User: The target is a LamG-like jellyroll fold domain-containing protein from Micromonosporaceae: MVLESREIPNPGTGPVRFGAAVLMEADDTDAGENVLQKGFSRGHGQFKLQVDGVAGQPSCVLVGTGSSRIFVVTARGSVADGWWHGIECVRTGSDFSIAVDGTILGRTRVPASLSIVNSDPLRIGGKGLSPNNDQFHGAIDDVFVVIGG

The starting design is a 94-residue minibinder: GLYVTLVLEDAAGRRYRDRVELDPDARDPPITALRMRRGRDRTADGPDVEHELELVVDGRRRTATSRHRIPRDLVDAPFRFILEIEFDADDRRR

How does it sit?

Model: The structures and outcomes here are a model's predictions, likely but unverified by measurement. Two binder strands pair backbone to backbone with the target. One, from Thr32 to Arg38, follows the target from Ile147 to Asp141. The other, from Phe81 to Phe87, bonds to target Ile124, Leu122, Arg6 and Glu4.

User: What does Leu34Val do to the binder?

Model: Leu34 packs against target Ile8 and shares a backbone hydrogen bond with target Val145. The edit is predicted to boost binding, making this mutant the incumbent, the best design so far. Valine keeps both contacts and adds target Pro9, though binder Phe87 and Asp88 lose their hold. Its branched shape may suit the strand in this pose.

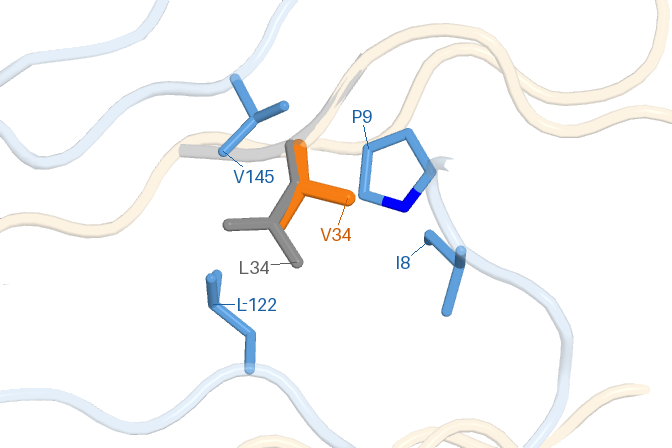
Leu34Val, old side chain gray and new orange, with target Ile8, Pro9, Leu122 and Val145 in blue. Here and below, any dashes link polar atoms that lie close in one sampled model; only those that persist from model to model count as bonds in the text.

User: And Arg80Gln?

Model: Arg80 lies against target Gly126 and Gln135 and hydrogen-bonds to the target's Gly128 backbone. The swap is predicted to diminish binding sharply. No reliable placement emerges, so the cause is uncertain; this particular design may depend on arginine's grip on that loop.

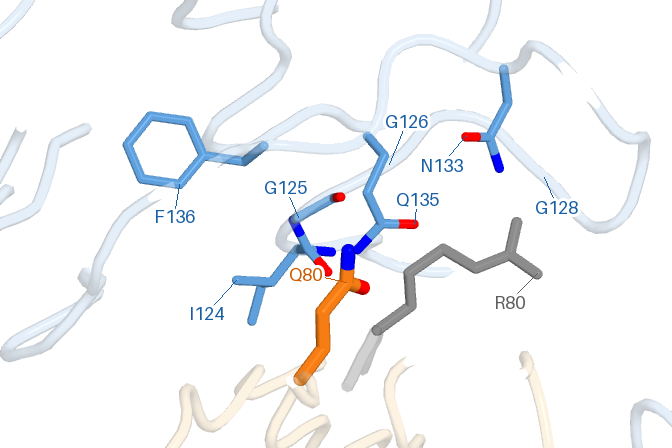
Arg80Gln laid onto the earlier pose, near target Gly126, Gly128 and Gln135.

User: What about Asp28Glu/Met36Gln/Phe79Leu?

Model: Asp28 forms a salt bridge with target Arg6, Met36 rests on target Ile124 and Val143, and Phe79 has no lasting contact. Together the edits are predicted to diminish binding greatly, leaving no trustworthy pose. A polar glutamine on a hydrophobic patch is a plausible cause, but no edit is isolated.

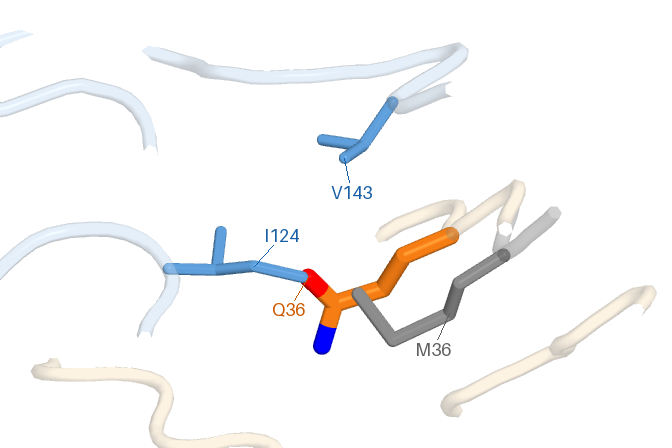
Met36Gln beside target Ile124 and Val143.

User: How does Asp28Trp/Arg35Met/Glu84Leu fare?

Model: Asp28 has its salt bridge, Arg35 packs on target Phe144 near the like-charged target Arg17, and Glu84 grazes target Pro121. This mutant is predicted to diminish binding. Leu84 settles on that proline, but Trp28 finds no partner, Met35 only brushes the surface, and binder Ile85 releases target Arg6. Those losses probably outweigh any relief from repulsion.

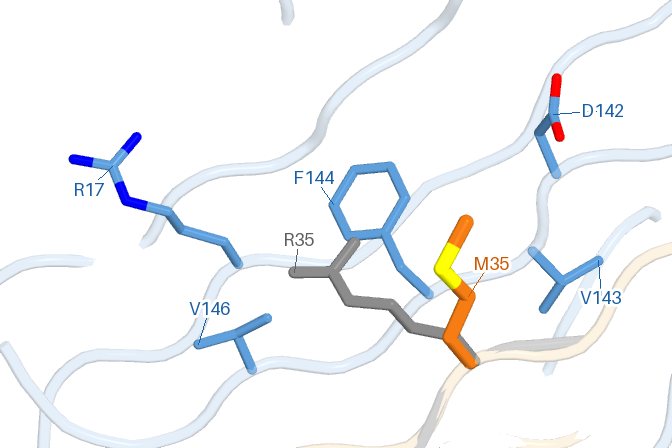
Arg35Met with target Arg17, Val143 and Phe144.

User: What happens with Glu9Leu?

Model: Glu9 skims target Gly128 and Leu129. Predicted binding is essentially unchanged, and the incumbent stays. Leu9 packs on target Leu129 and some hydrogen bonds appear elsewhere, while binder Val34 leaves target Pro9, so gains and losses may cancel.

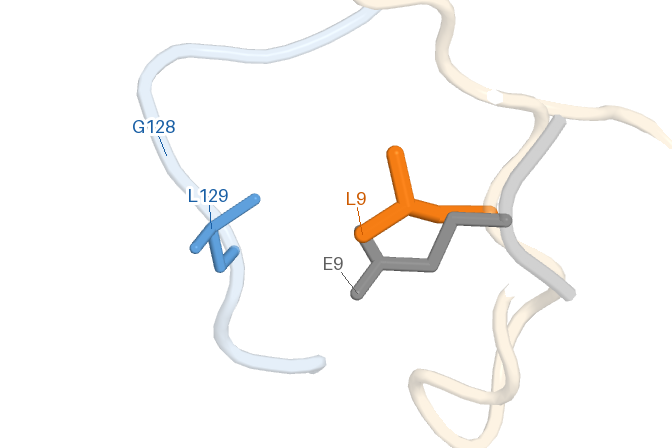
Glu9Leu next to target Gly128 and Leu129.

User: And Val34Leu/Arg38Ile/Ile82Ala?

Model: Val34 touches target Ile8 and Pro9, Arg38 packs on and bonds to target Asp141, and Ile82 covers target Pro121. The combination is predicted to diminish binding severely. The binder shifts, Leu34 moves to target Leu122, Ile38 keeps only the backbone bond, and Ala82 hardly reaches the target. Binder Leu83 also unpairs from target Leu122. Lost packing may be responsible, though the blame cannot be divided.

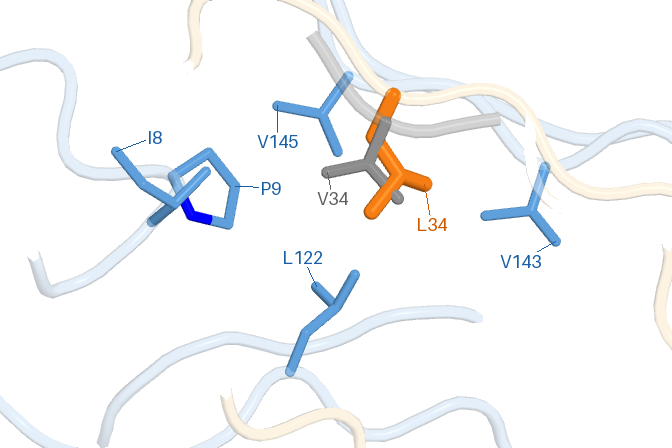
Val34Leu among target Ile8, Pro9, Leu122 and Val145.

User: What about Glu9Leu/Val34Leu/Phe81Tyr?

Model: Glu9 and Val34 sit as before, while Phe81 packs on and pairs with target Ile124. This set is predicted to boost binding and becomes the incumbent. Leu34 meets target Leu122, but neither Leu9 nor Tyr81 holds a steady contact. Instead the binder slides, with its Leu83 taking over target Ile124 and its Glu84 resting on target Arg123. The gain may come from this rearrangement, and no single edit can claim it.

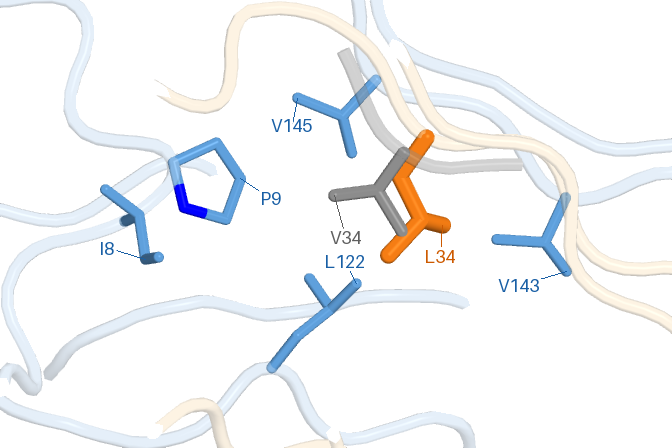
Val34Leu with target Ile8, Pro9, Leu122, Val143 and Val145.

User: Does Asp41Ala matter?

Model: Asp41 sits in a loop with no consistent target contact. The edit is predicted to diminish binding. Alanine makes no contact either, yet the binder slides back, with Tyr81 replacing Leu83 at target Ile124. The contacts leave the drop unexplained; the loop's shape may be involved.

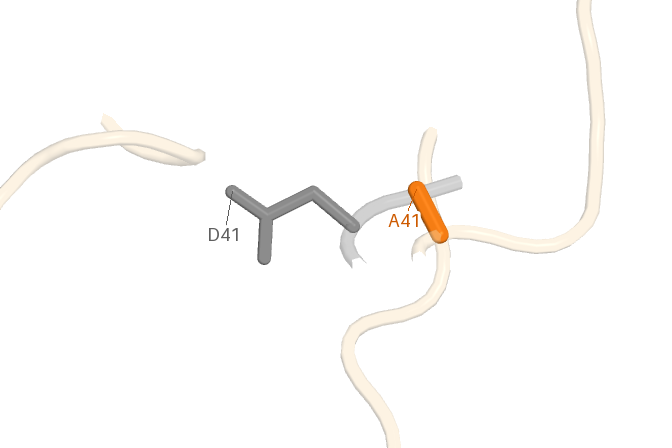
Asp41Ala, with no target residue close enough to draw.

User: What does Arg80Gln do in the present incumbent?

Model: Here Arg80 has no stable target contact. The edit is predicted to boost binding, and this mutant takes over. The pose changes, and Gln80 nestles against target Gly125, Gly126 and Gly128, hydrogen-bonding to the Gly128 backbone and to target Gln135. Binder Tyr3 also gains target Met1 and Leu3. A neutral amide seems suited to the exposed backbone of this glycine-rich loop, but only in the right setting: earlier, the same edit removed an engaged arginine.

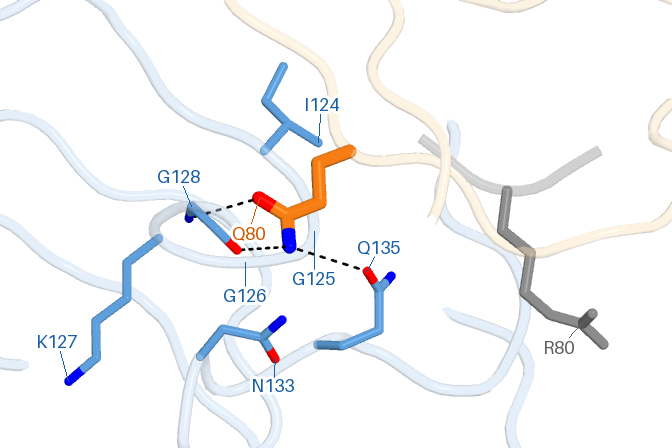
Arg80Gln, the old binder laid onto the new pose, with target Gly125, Gly126, Gly128 and Gln135.

User: And Phe79Gln/Gln80Lys/Tyr81Met?

Model: Phe79 brushes target Gly125 and Gln135, Gln80 holds the loop, and Tyr81 pairs with target Ile124. These edits are predicted to diminish binding. In a shifted pose, Gln79 is out of contact, Lys80 merely leans on target Gln135, and Met81 grazes the surface. The lost hydrogen bonds probably contribute.

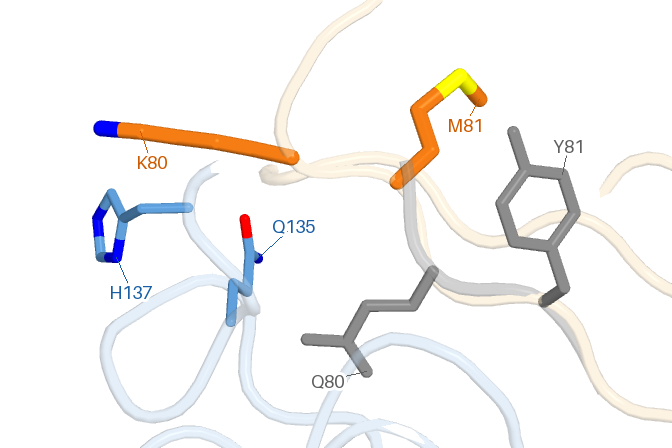
Gln80Lys/Tyr81Met, the old binder laid onto the new pose, near target Gln135 and His137.

User: How about Ile85Val/Glu86Ser/Asp90Asn?

Model: Ile85 pairs with target Arg6 and packs on it and target Ile8. Glu86 rests on target Leu3, and Asp90 skims target Met1 and Val2. The prediction shows no real change in binding, so the edits are not kept. Val85 preserves isoleucine's contacts, while Ser86 and Asn90 touch only lightly. The intact strand pairing may explain the tolerance.

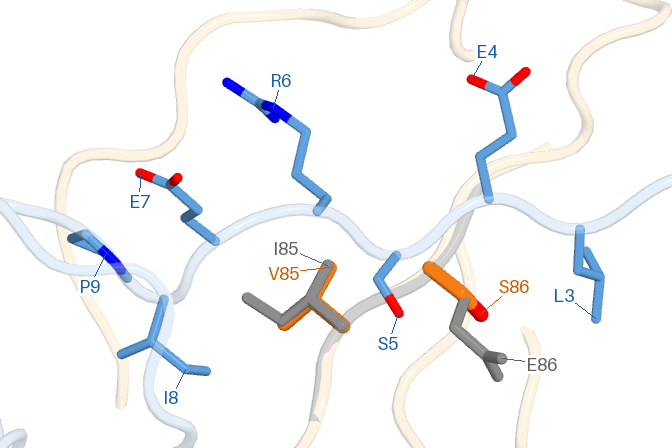
Ile85Val/Glu86Ser along target Leu3, Arg6 and Ile8.

User: What does Leu83Phe do?

Model: Leu83 packs on target Leu122 and pairs with its backbone. Phenylalanine is predicted to diminish binding substantially. It lands on target Ile124 as the binder moves, and the salt bridge from binder Asp28 to target Arg6 breaks. The ring is probably too bulky for leucine's place.

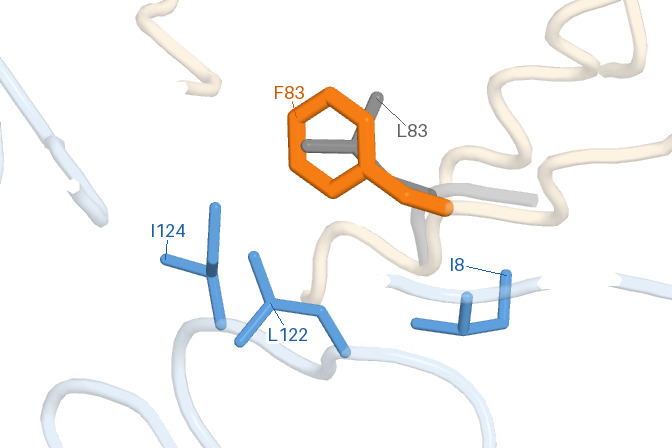
Leu83Phe among target Ile8, Leu122 and Ile124.

User: And Glu86Asp?

Model: Glu86 lies against target Leu3. Shortening it is predicted to diminish binding steeply. Asp86 only grazes target Ser5 and Arg6, and binder Tyr3 and Arg19 both lose target Leu3. Since serine is tolerated here alongside other edits, length alone is an unlikely cause. Aspartate's poor fit to strands, with its charge close to the backbone, may matter more.

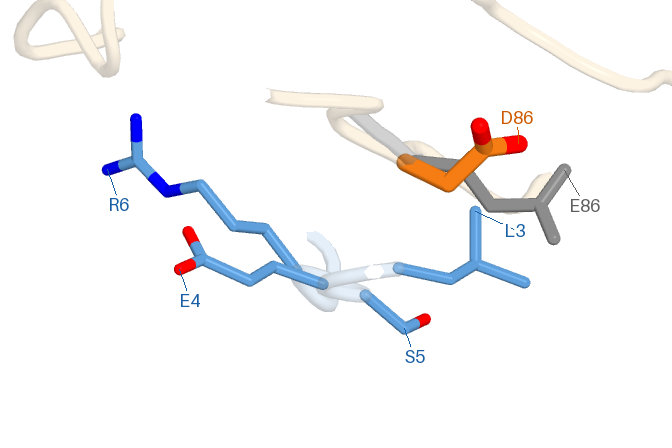
Glu86Asp beside target Leu3, Ser5 and Arg6.

User: What about Arg19Leu/Gln80Met/Glu86Arg?

Model: Arg19 and Glu86 both pack on target Leu3, and Gln80 grips the glycine-rich loop. This mutant is predicted to diminish binding heavily. The binder moves: Leu19 loses contact, Met80 makes just a backbone bond to target Gln135, and Arg86 turns to target Pro121. Binder Asp28, Pro29 and Ile31 all release target Arg6. Several anchors loosen at once, which likely explains the fall.

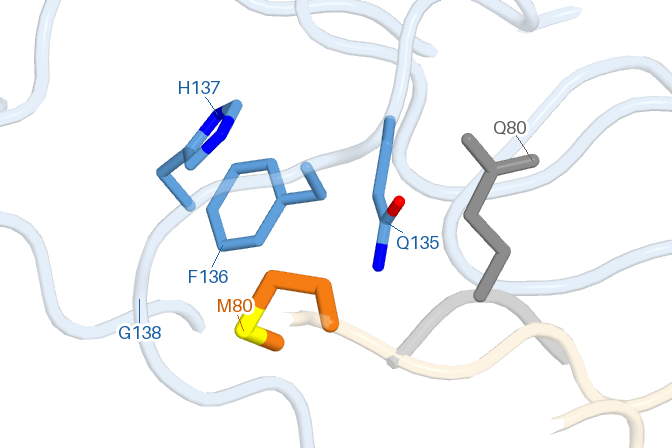
Gln80Met, the old binder laid onto the new pose, near target Gln135, Phe136 and His137.

User: And Ala89Phe?

Model: Ala89, in a helix, bonds to the backbone of target Val2 and packs on it and target Glu4. The change is predicted to diminish binding. Phe89 holds only target Glu4, and although the shifted binder gains salt bridges to target Asp142, its Tyr3 and Arg19 let go. The ring probably crowds the start of the target chain.

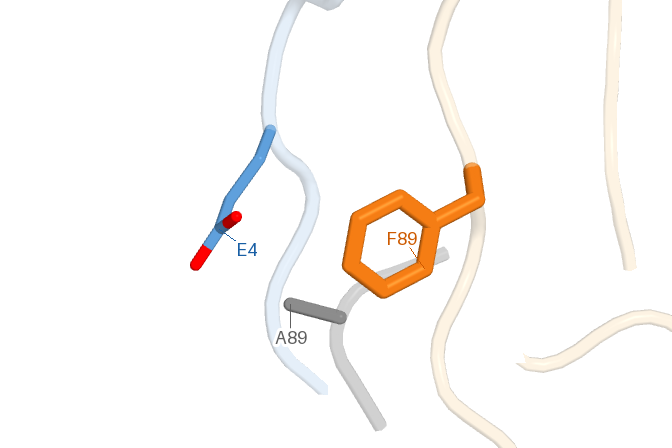
Ala89Phe, the old binder laid onto the new pose, beside target Glu4.

User: Which design is best overall?

Model: The incumbent carrying Glu9Leu/Arg80Gln/Phe81Tyr, with Leu34 restored. It has a confident modelled interface and is predicted to boost binding greatly over the start.

Its sequence is: GLYVTLVLLDAAGRRYRDRVELDPDARDPPITALRMRRGRDRTADGPDVEHELELVVDGRRRTATSRHRIPRDLVDAPFQYILEIEFDADDRRR

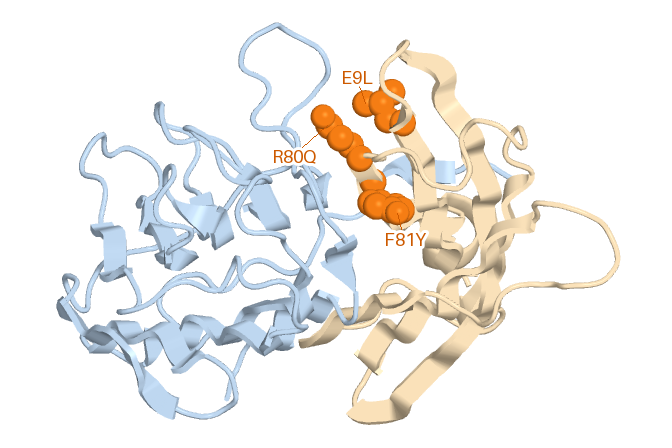
The final complex, target pale blue and binder pale orange, with side chains changed from the start as orange spheres.

User: What does this target want from a binder?

Model: The predictions favor two paired strands, with binder positions 32 to 38 along target Asp141 to Ile147, and positions 81 to 87 against target Ile124, Leu122, Arg6 and Glu4. Hydrophobic side chains line them: leucine or valine at 34, methionine at 36, tyrosine or phenylalanine at 81, isoleucine at 82, leucine at 83, and isoleucine or valine at 85.

Around that core, they favor glutamine at 80 where the pose lets it reach the glycine-rich loop, Asp28 facing target Arg6, Tyr3 and Arg19 on target Leu3, and a small residue at 89. They disfavor phenylalanine at 83 or 89, aspartate at 86 and, less certainly, a polar residue at 36. Because this binder slides readily, even an edit away from the interface needs judging in its own setting.